# Substitutions in a nanobody designed against a YjgF-like protein

A lysine, set beside a proline in a loop, stood out in an otherwise largely acidic site on the target, a YjgF-like protein from leotiomyceta. The binder was a nanobody (VHH). All structures and binding effects described here came from computation rather than measurement.

Target sequence: MSEIQHISTPKAAQPVAPYSQAIKAGGLVFVSGQIPAAPDGSLVEGSIADKTTVCCEGLKNILEAAGSSISKVTKVTVFITSMENFAEMNSVYEKYFGQHKPARSCVAVKELPKGVPVELECIALA

Starting nanobody: EVQLVESGGGLVQPGGSLTLSCAASGFTFSDEDMAWYRQAPGKKRELVAYIYTSSVAVYMKSVKGRFTISRDNAKNSVYLQMNSLRAEDTAVYYCAALDSRSSTYYWGQGTLVTVSS

Predicted structure:
């Protein structure tokens, strides 16, 4: 029996490169960065709030496929392309993580895959 | 047995509006994401709008601002409100439900939308 489990769900954007949606190992779930894309890979049009919501829906669906949940998240890393987007991103973030308040880093980066303005990854208990 | 039954298609003038409906049965509707796809003659089937179980919606670029997807879990139904219709919106529109166990979609039979003078 493998100590490393590869998690896959049709309810989140499908990998188009050599990575898994998540890895479950050592009592933890490591969820790959979610960009604002529908499960078929189509990019979301809309506000920063709309895009952040899709990222969080991706995280949520992958966690549930791993037998985990938003409530078991211990660390979130938020990537944005400008701090001008922070407050709008955070308003959505609070809806998903405001109750359990996992550890968080939020950083502004020069660019993200496919030119998206926001990406989130997380680590959760299994 | 999963069934998806679309209705509301038809002929409409450019600039007009239509509402598509899809009645779903044979699965727990509130547990699955729903979508509308379309296929014009000679083209690949493409996503038009996607709605998560949370009612978060995403749209393809060419329809954003003109189309609205919604769901009613009490009626096991998903809707597509199509406004400001254009000739390029002419296609067969398909309701889809995501089968989370098989990584595939259940599909309806499709409803034809024709945008023409």
């Amino acid at each position: 029996m493998s100590e490393i489990q590869h998690i896959s769900t049709p309810k989140a954007a499908q990998p188009v490169a050599p990575y898994s949606q998540a890895i479950k190992a050592g009592g933890l779930v490591f969820v790959s960065g979610q960009i604002p894309a529908a499960p078929d890979g189509s990019l979301v049009e809309g506000s920063i709030a709309d895009k952040t919501t899709v990222c969080c829906e991706g995280l949520k669906n992958i966690l549930e496929a791993a037998g985990s949940s938003i409530s078991k998240v211990t660390k979130v890393t938020v990537f944005i392309t400008s701090m001008e987007n922070f407050a709008e991103m955070n308003s959505v973030y609070e809806k998903y993580f405001g109750q359990h308040k996992p550890a968080r880093s939020c950083v502004a980066v020069k660019e993200l895959p496919k030119g998206v303005p926001v990406e989130l990854e997380c680590i959760a208990l299994a | 047995e999963v069934q998806l039954v679309e209705s509301g298609g038809g002929l409409v003038q450019p600039g007009g509006s239509l509402t598509l409906s899809c009645a779903a049965s044979g699965f727990t509707f509130s547990d699955e994401d729903m979508a509308w796809y379309r296929q014009a003659p000679g083209k690949k089937r493409e996503l038009v709008a996607y709605i998560y179980t949370s009612s978060v919606a995403v749209y393809m670029k060419s329809v954003k601002g003109r189309f609205t997807i919604s769901r009613d879990n009490a009626k096991n139904s998903v809707y597509l409100q199509m406004n400001s219709l254009r000739a390029e919106d002419t296609a067969v529109y398909y309701c889809a439900a995501l089968d989370s166990r098989s990584s595939t979609y259940y599909w309806g039979q499709g409803t034809l939308v024709t945008v023409s003078s």

Residues were numbered sequentially along each chain, not by an antibody scheme. At the start, the binder's CDR1 and CDR3 loops met that lysine, target K11, with CDR3 also touching P10. CDR2 lay across target P39, V44, T53 and E57, and the framework reached target D40 and E45. Each variant was made from and compared with the best design so far, called the reference.

## T53D

T53D in CDR2 gave a far better predicted binder. The binder's threonine had made no steady contact, whereas the aspartate formed a salt bridge with target K11. Binder Y59 also gained a backbone-to-backbone hydrogen bond with target E45, and binder M60 settled against target S42 and L43. Pairing with the lysine probably helped seat this whole stretch of the nanobody. The variant became the reference.

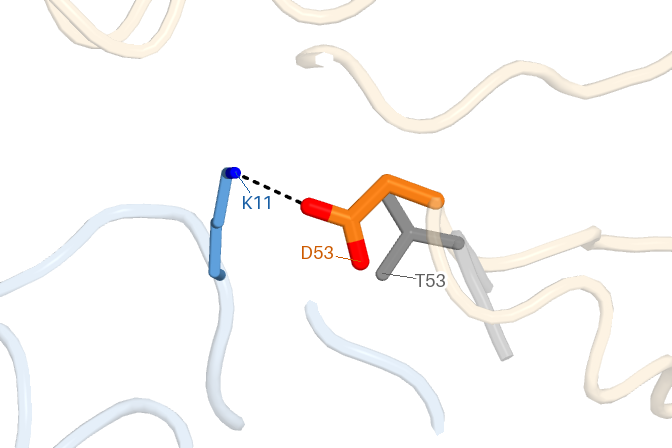
T53D beside target K11, with the old side chain in gray, the new one in orange and the target residue in blue. Each close-up shows one of several predicted models, with close polar atoms joined by dashes; some don't hold up in repeat predictions, and the text doesn't count them.

## Y50F/S100W

Y50F/S100W was predicted to bind far more weakly. Binder Y50 had rested on target P39, and binder S100 had grazed target P10 and K11, but the variant could not be placed reliably. Either the lost hydroxyl or the bulky indole near the lysine loop could have been responsible.

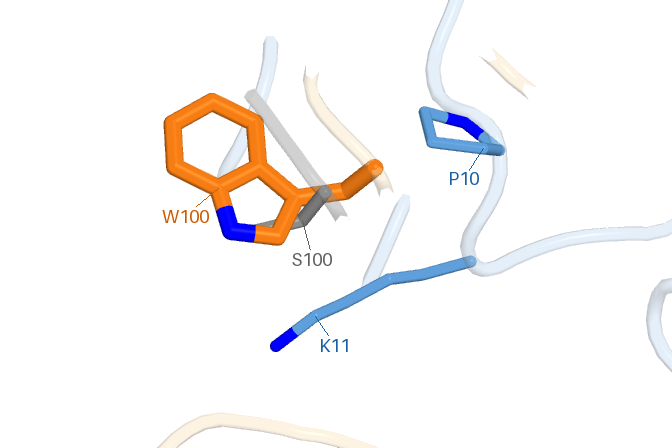
S100W with target P10 and K11.

## V58A/S103N

V58A/S103N was computed to be highly favorable. In CDR2, V58 had touched target V44 and V54, and the smaller alanine kept only V44. In CDR3, residue 103 lay against target P10 both before and after. Less bulk at 58 may have let CDR2 sit more comfortably, although the two effects were not separated. Both substitutions were carried forward.

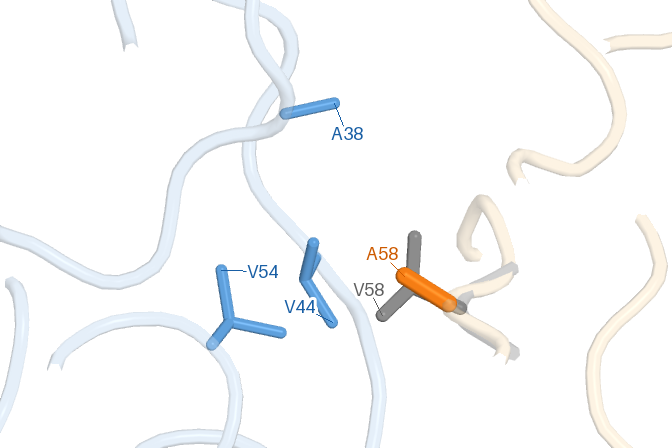
V58A with target A38, V44 and V54.

## L98I/D99V/R101S/Y105R

The CDR3 variant L98I/D99V/R101S/Y105R was predicted to bind more tightly. Binder I98 kept the leucine's contacts with target P10 and K11. Binder V99 lightly touched P10, where the aspartate had had no steady partner, and position 101 stayed out of contact. Binder R105 lay against target D40, which the tyrosine had only brushed, plausibly a better match of charges.

Elsewhere, binder E32 regained the salt bridge with target K11 seen in the starting design, while binder Y52 and N103 lost their packing against target P39 and P10, respectively. All four substitutions entered the reference.

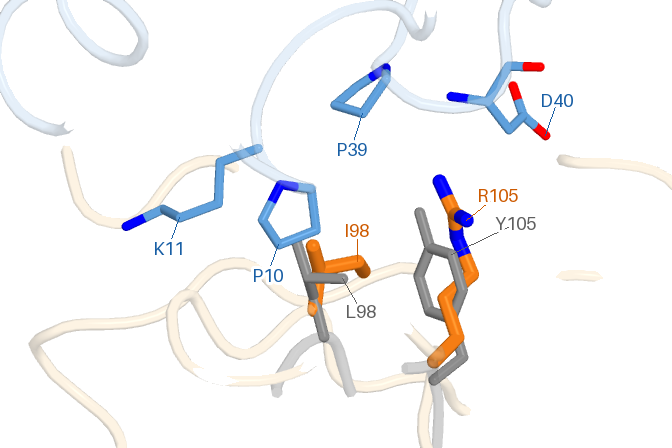
L98I and Y105R with target P10, K11, P39 and D40.

## D33E/S54Y

D33E/S54Y was a far poorer predicted binder, with no dependable binding geometry. In the reference, D33 of CDR1 lay against target K11, and S54 of CDR2 hydrogen-bonded to target E57. Both replacements were larger, so crowding was a plausible cause, even with the charge at 33 preserved.

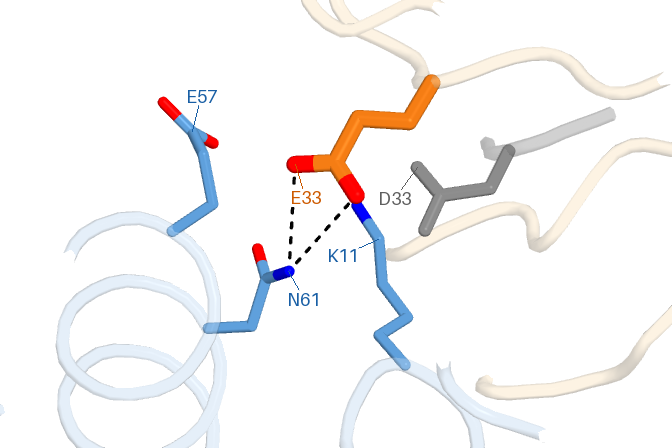
D33E with target K11, E57 and N61.

## D33L/Y50A/D53L/Y59A

D33L/Y50A/D53L/Y59A was computed to be strongly unfavorable, and the nanobody adopted a different pose. Both binder aspartates had contacted target K11, but L33 now met target D40 and L53 met target E57. Binder A50 and A59 lost the tyrosines' contacts with target P39 and E45. Removing two charges suited to the lysine, along with two aromatic rings, probably left too little to hold the original arrangement.

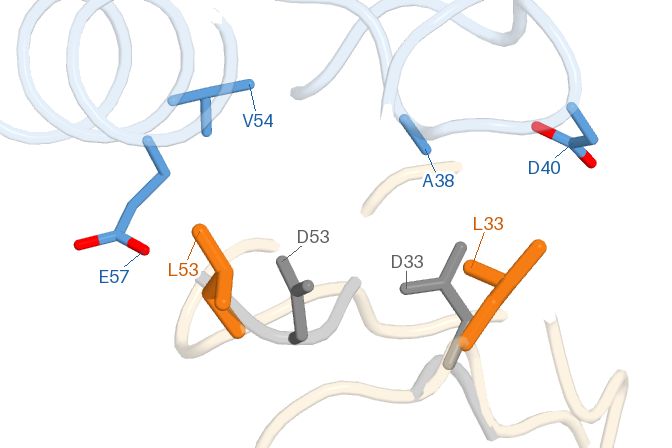
D53L and D33L with target A38, D40, V54 and E57, the old binder superimposed on the new pose.

## D33L/Y50M/S54I/S102R

With D33L/Y50M/S54I/S102R, the nanobody was predicted to bind much more weakly and had no well-defined position. The original binder residues had contacted target K11, P39, E57 and, marginally, P10, in that order. Leucine could not complement the lysine's charge, nor isoleucine replace the serine's hydrogen bond, but no single substitution could be blamed.

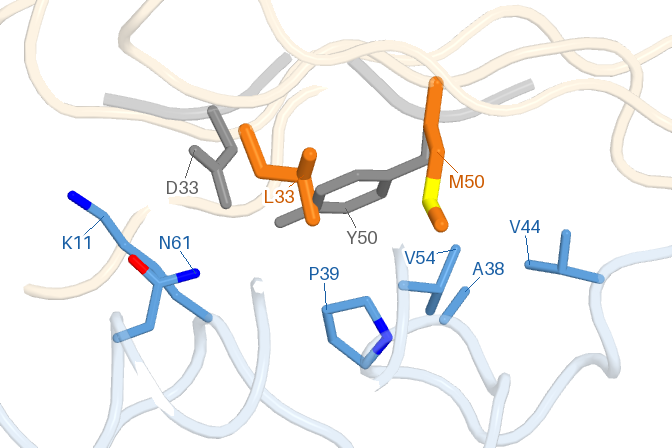
Y50M and D33L with target K11, A38, P39, V44, V54 and N61.

## Y50F/Y52R/Y59W/S102R

Y50F/Y52R/Y59W/S102R produced a much poorer predicted binder. The three CDR2 tyrosines had met target P39, E57 and the E45 backbone, while binder S102 had skimmed target P10. An arginine at 52 might have paired with E57, yet no reliable complex emerged to show new contacts. This was the second variant containing Y50F to lose a defined pose, which hinted at a role for the hydroxyl without establishing one.

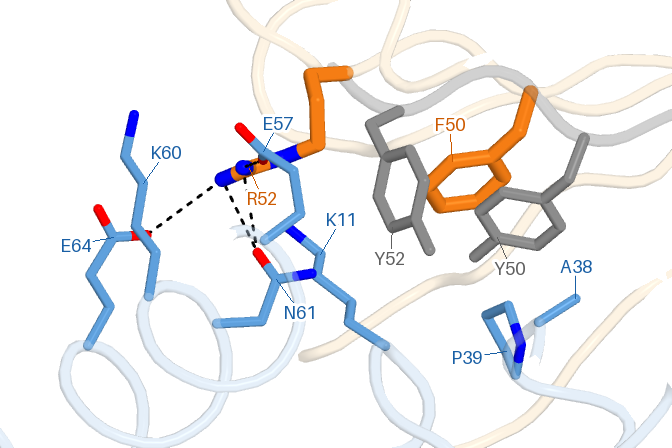
Y52R and Y50F with target K11, A38, P39, E57, K60, N61 and E64.

## A58V/I98L/S102T/R105Y

A58V/I98L/S102T/R105Y was computed to be very unfavorable. Binder V58 reached target V54 again and binder N103 regained target P10. However, binder L98 lost target K11, T102 made no steady contact, and Y105 only brushed target P39 and D40. The hydrogen bond from binder Y59 to target E45 also disappeared, as did the contacts of binder L47 with target S42 and binder M60 with target L43. Together, the substitutions appeared to loosen the fit along the target's D40–E45 loop.

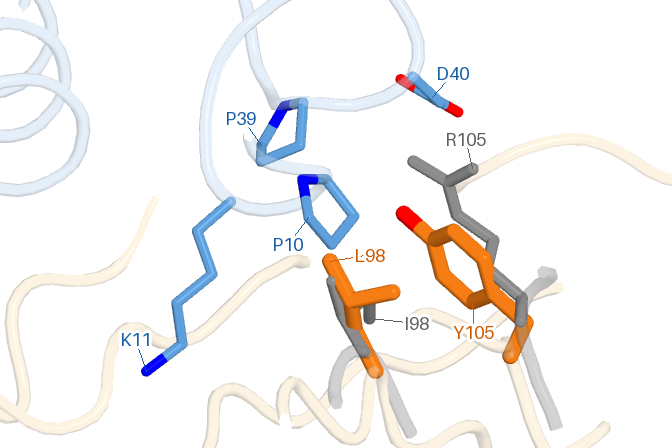
I98L and R105Y with target P10, K11, P39 and D40.

## Y52W/D53S/Y59W/R105K

Y52W/D53S/Y59W/R105K was predicted to bind far more weakly. Binder W52 left target E57, hydrogen-bonded to the backbone of target K11 and touched P39 and V54. Binder W59 kept the backbone bond to target E45. Binder S53, however, could not form the salt bridge with K11, and binder K105 scarcely reached target D40. The new tryptophan contacts apparently did not make up for these losses.

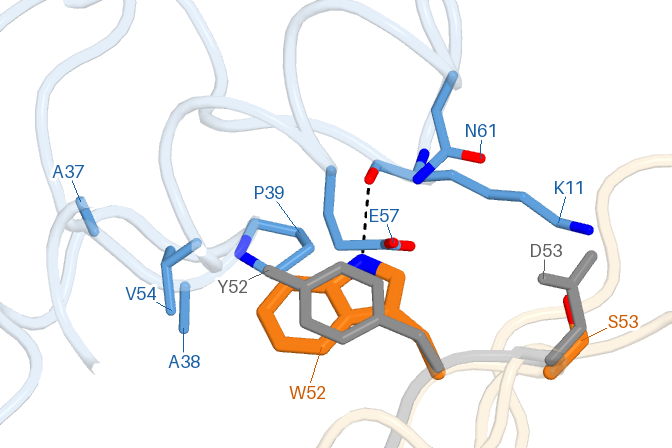
Y52W and D53S with target K11, A37, A38, P39, V54, E57 and N61.

## D53E/Y59W

D53E/Y59W made a far poorer predicted binder. Binder W59 again preserved the backbone bond to target E45, but binder E53 lost the salt bridge with target K11 and lay near the like charge of target E64. This suggested that position 53 needed the right length as well as a negative charge, though a cost from the tryptophan could not be excluded.

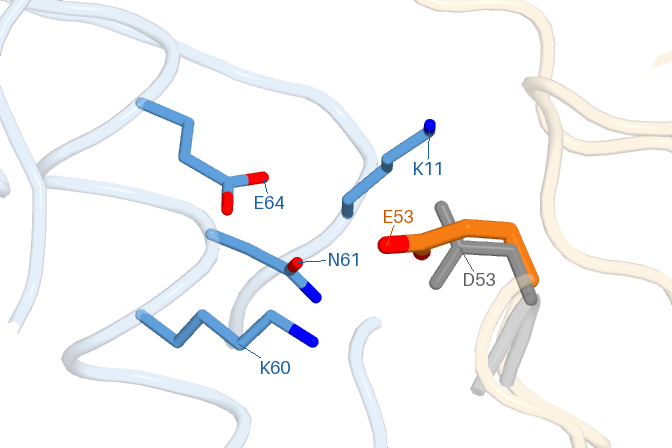
D53E with target K11, K60, N61 and E64.

## D53T/A58I/V99D/R105Y

D53T/A58I/V99D/R105Y was computed to be strongly unfavorable. Binder T53 lost the salt bridge with target K11, binder Y105 left target D40, and both Y105 and D99 only grazed target P10. Binder I58 added target A38 and V54 to the V44 contact, yet binder Y59 and M60 lost their links to target E45, S42 and L43. Those links had arrived with T53D, consistent with the aspartate supporting them.

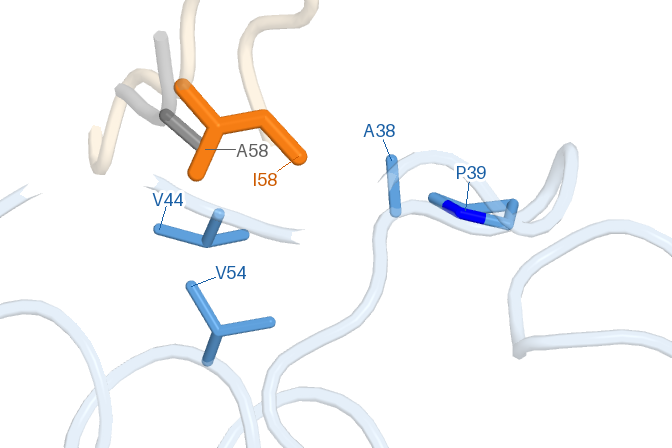
A58I with target A38, P39, V44 and V54.

## D33W/S54D/V56Q/A58M

The D33W/S54D/V56Q/A58M variant was predicted to bind much more weakly, and its placement was uncertain. Small binder side chains at these positions had fitted against target K11, E57, T53 and V44. Added bulk may have crowded the interface, and an aspartate at 54 may have repelled the serine's former partner, target E57.

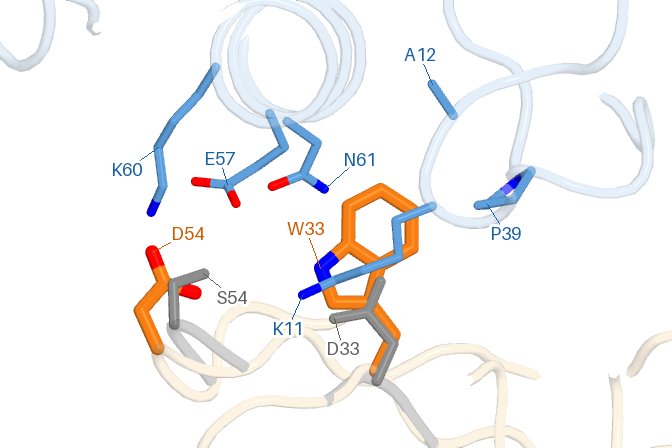
D33W and S54D with target K11, A12, P39, E57, K60 and N61, the variant superimposed on the reference pose.

## D31F/V56T

D31F/V56T was a poorer predicted binder. Binder F31 retained the hydrogen bond to target K11, which used the binder's backbone. Binder V56 had touched target T53 and E57, whereas the threonine kept only E57. Trading a methyl group for a hydroxyl probably weakened packing against this helix, although losing the negative charge at 31 could also have contributed.

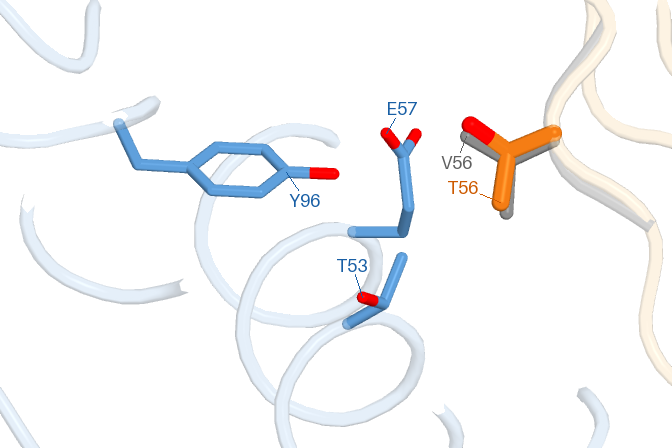
V56T with target T53, E57 and Y96.

## V99D

On its own, V99D was computed to be unfavorable. The valine's light contact with target P10 vanished, and binder E32 and I98 lost their salt bridge and packing, respectively, with target K11. New contacts of binder Y52 with target P39 and binder S100 with target P10 did not compensate. The valine therefore seemed to help indirectly, perhaps by shaping CDR3 around the lysine.

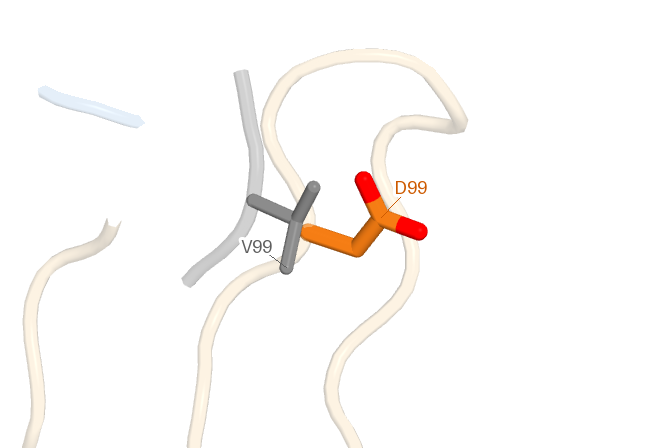
V99D, with no target residue close enough to be drawn.

## E32I

E32I in CDR1 left predicted binding essentially unchanged. The salt bridge with target K11 gave way to a glancing contact, while binder Y52 gained target P39 and binder D53 was no longer close to the like charge of target E57. These changes may have cancelled out, or the bridge may have added little while D53 also paired with the lysine. The substitution was not kept.

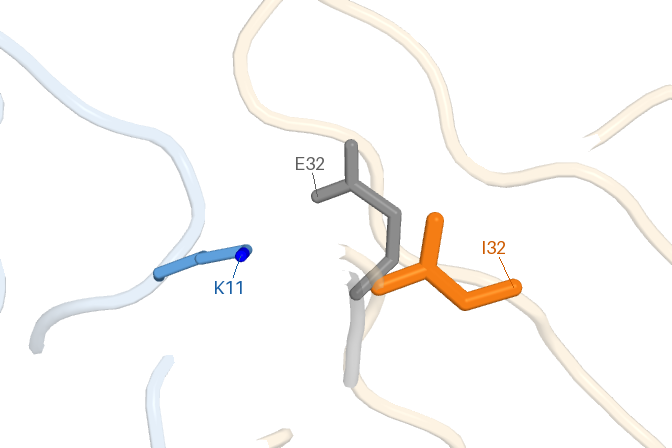
E32I with target K11.

## E32D/D53T/A58V/R105Y

E32D/D53T/A58V/R105Y was predicted to bind far more weakly. Binder D32 and T53 only brushed target K11, so both salt bridges were gone. Binder V58 added target V54, binder Y105 hydrogen-bonded to the backbone of target D40, and binder S100 met K11. Binder Y59 and M60, however, again lost target E45, S42 and L43. Since the bridge from 32 had been dispensable alone, the loss of D53 seemed the likelier cause, possibly compounded by the other substitutions.

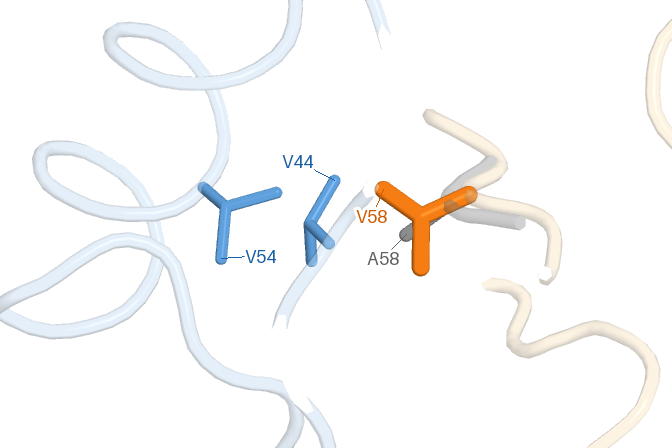
A58V with target V44 and V54.

## T53D/V58A/L98I/D99V/R101S/S103N/Y105R

The best design overall combined T53D, V58A/S103N and L98I/D99V/R101S/Y105R. It was a far better predicted binder than the starting nanobody, and its interface was modelled with confidence.

Final nanobody: EVQLVESGGGLVQPGGSLTLSCAASGFTFSDEDMAWYRQAPGKKRELVAYIYDSSVAAYMKSVKGRFTISRDNAKNSVYLQMNSLRAEDTAVYYCAAIVSSSNTRYWGQGTLVTVSS

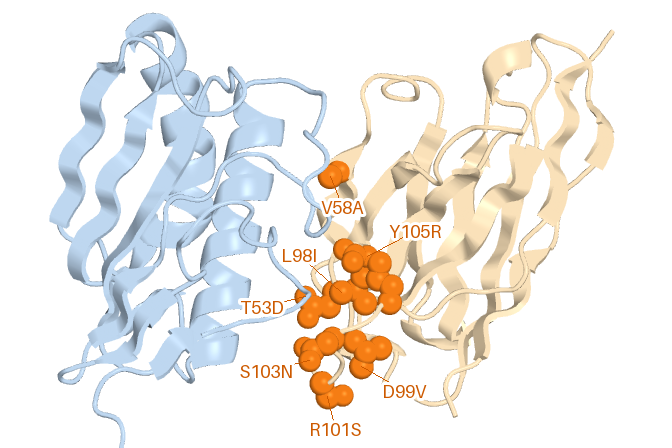
The whole final complex, with the target in pale blue, the binder in pale orange and side chains that differ from the start as orange spheres.

## What the predictions favored

The predictions favored a binder that surrounded target K11 with the backbone of residue 31 and the side chains of D33, I98 and D53. The short, acidic aspartate at 53 had the clearest support, and every variant replacing it fared far worse, even with glutamate. Valine was preferred to aspartate at binder position 99, whereas the salt bridge from E32 was dispensable.

Along the target's P39–E45 loop, the favored binder placed Y50 on P39, R105 on D40, a small alanine at 58 on V44, M60 across S42–V44, and the backbone of 59 against E45. Facing the target helix bearing T53 and E57, it kept an aromatic Y52, a small hydrogen-bonding S54 and a compact, nonpolar V56. Support for these choices came from combined substitutions or modelled contacts alone, and was less certain.

The changes to avoid were those that removed binder D53, replaced Y50, or added bulk at 33, 54 or 58. Extra contacts from larger side chains did not improve predicted binding when the salt bridge from 53 or the backbone bond to target E45 was lost.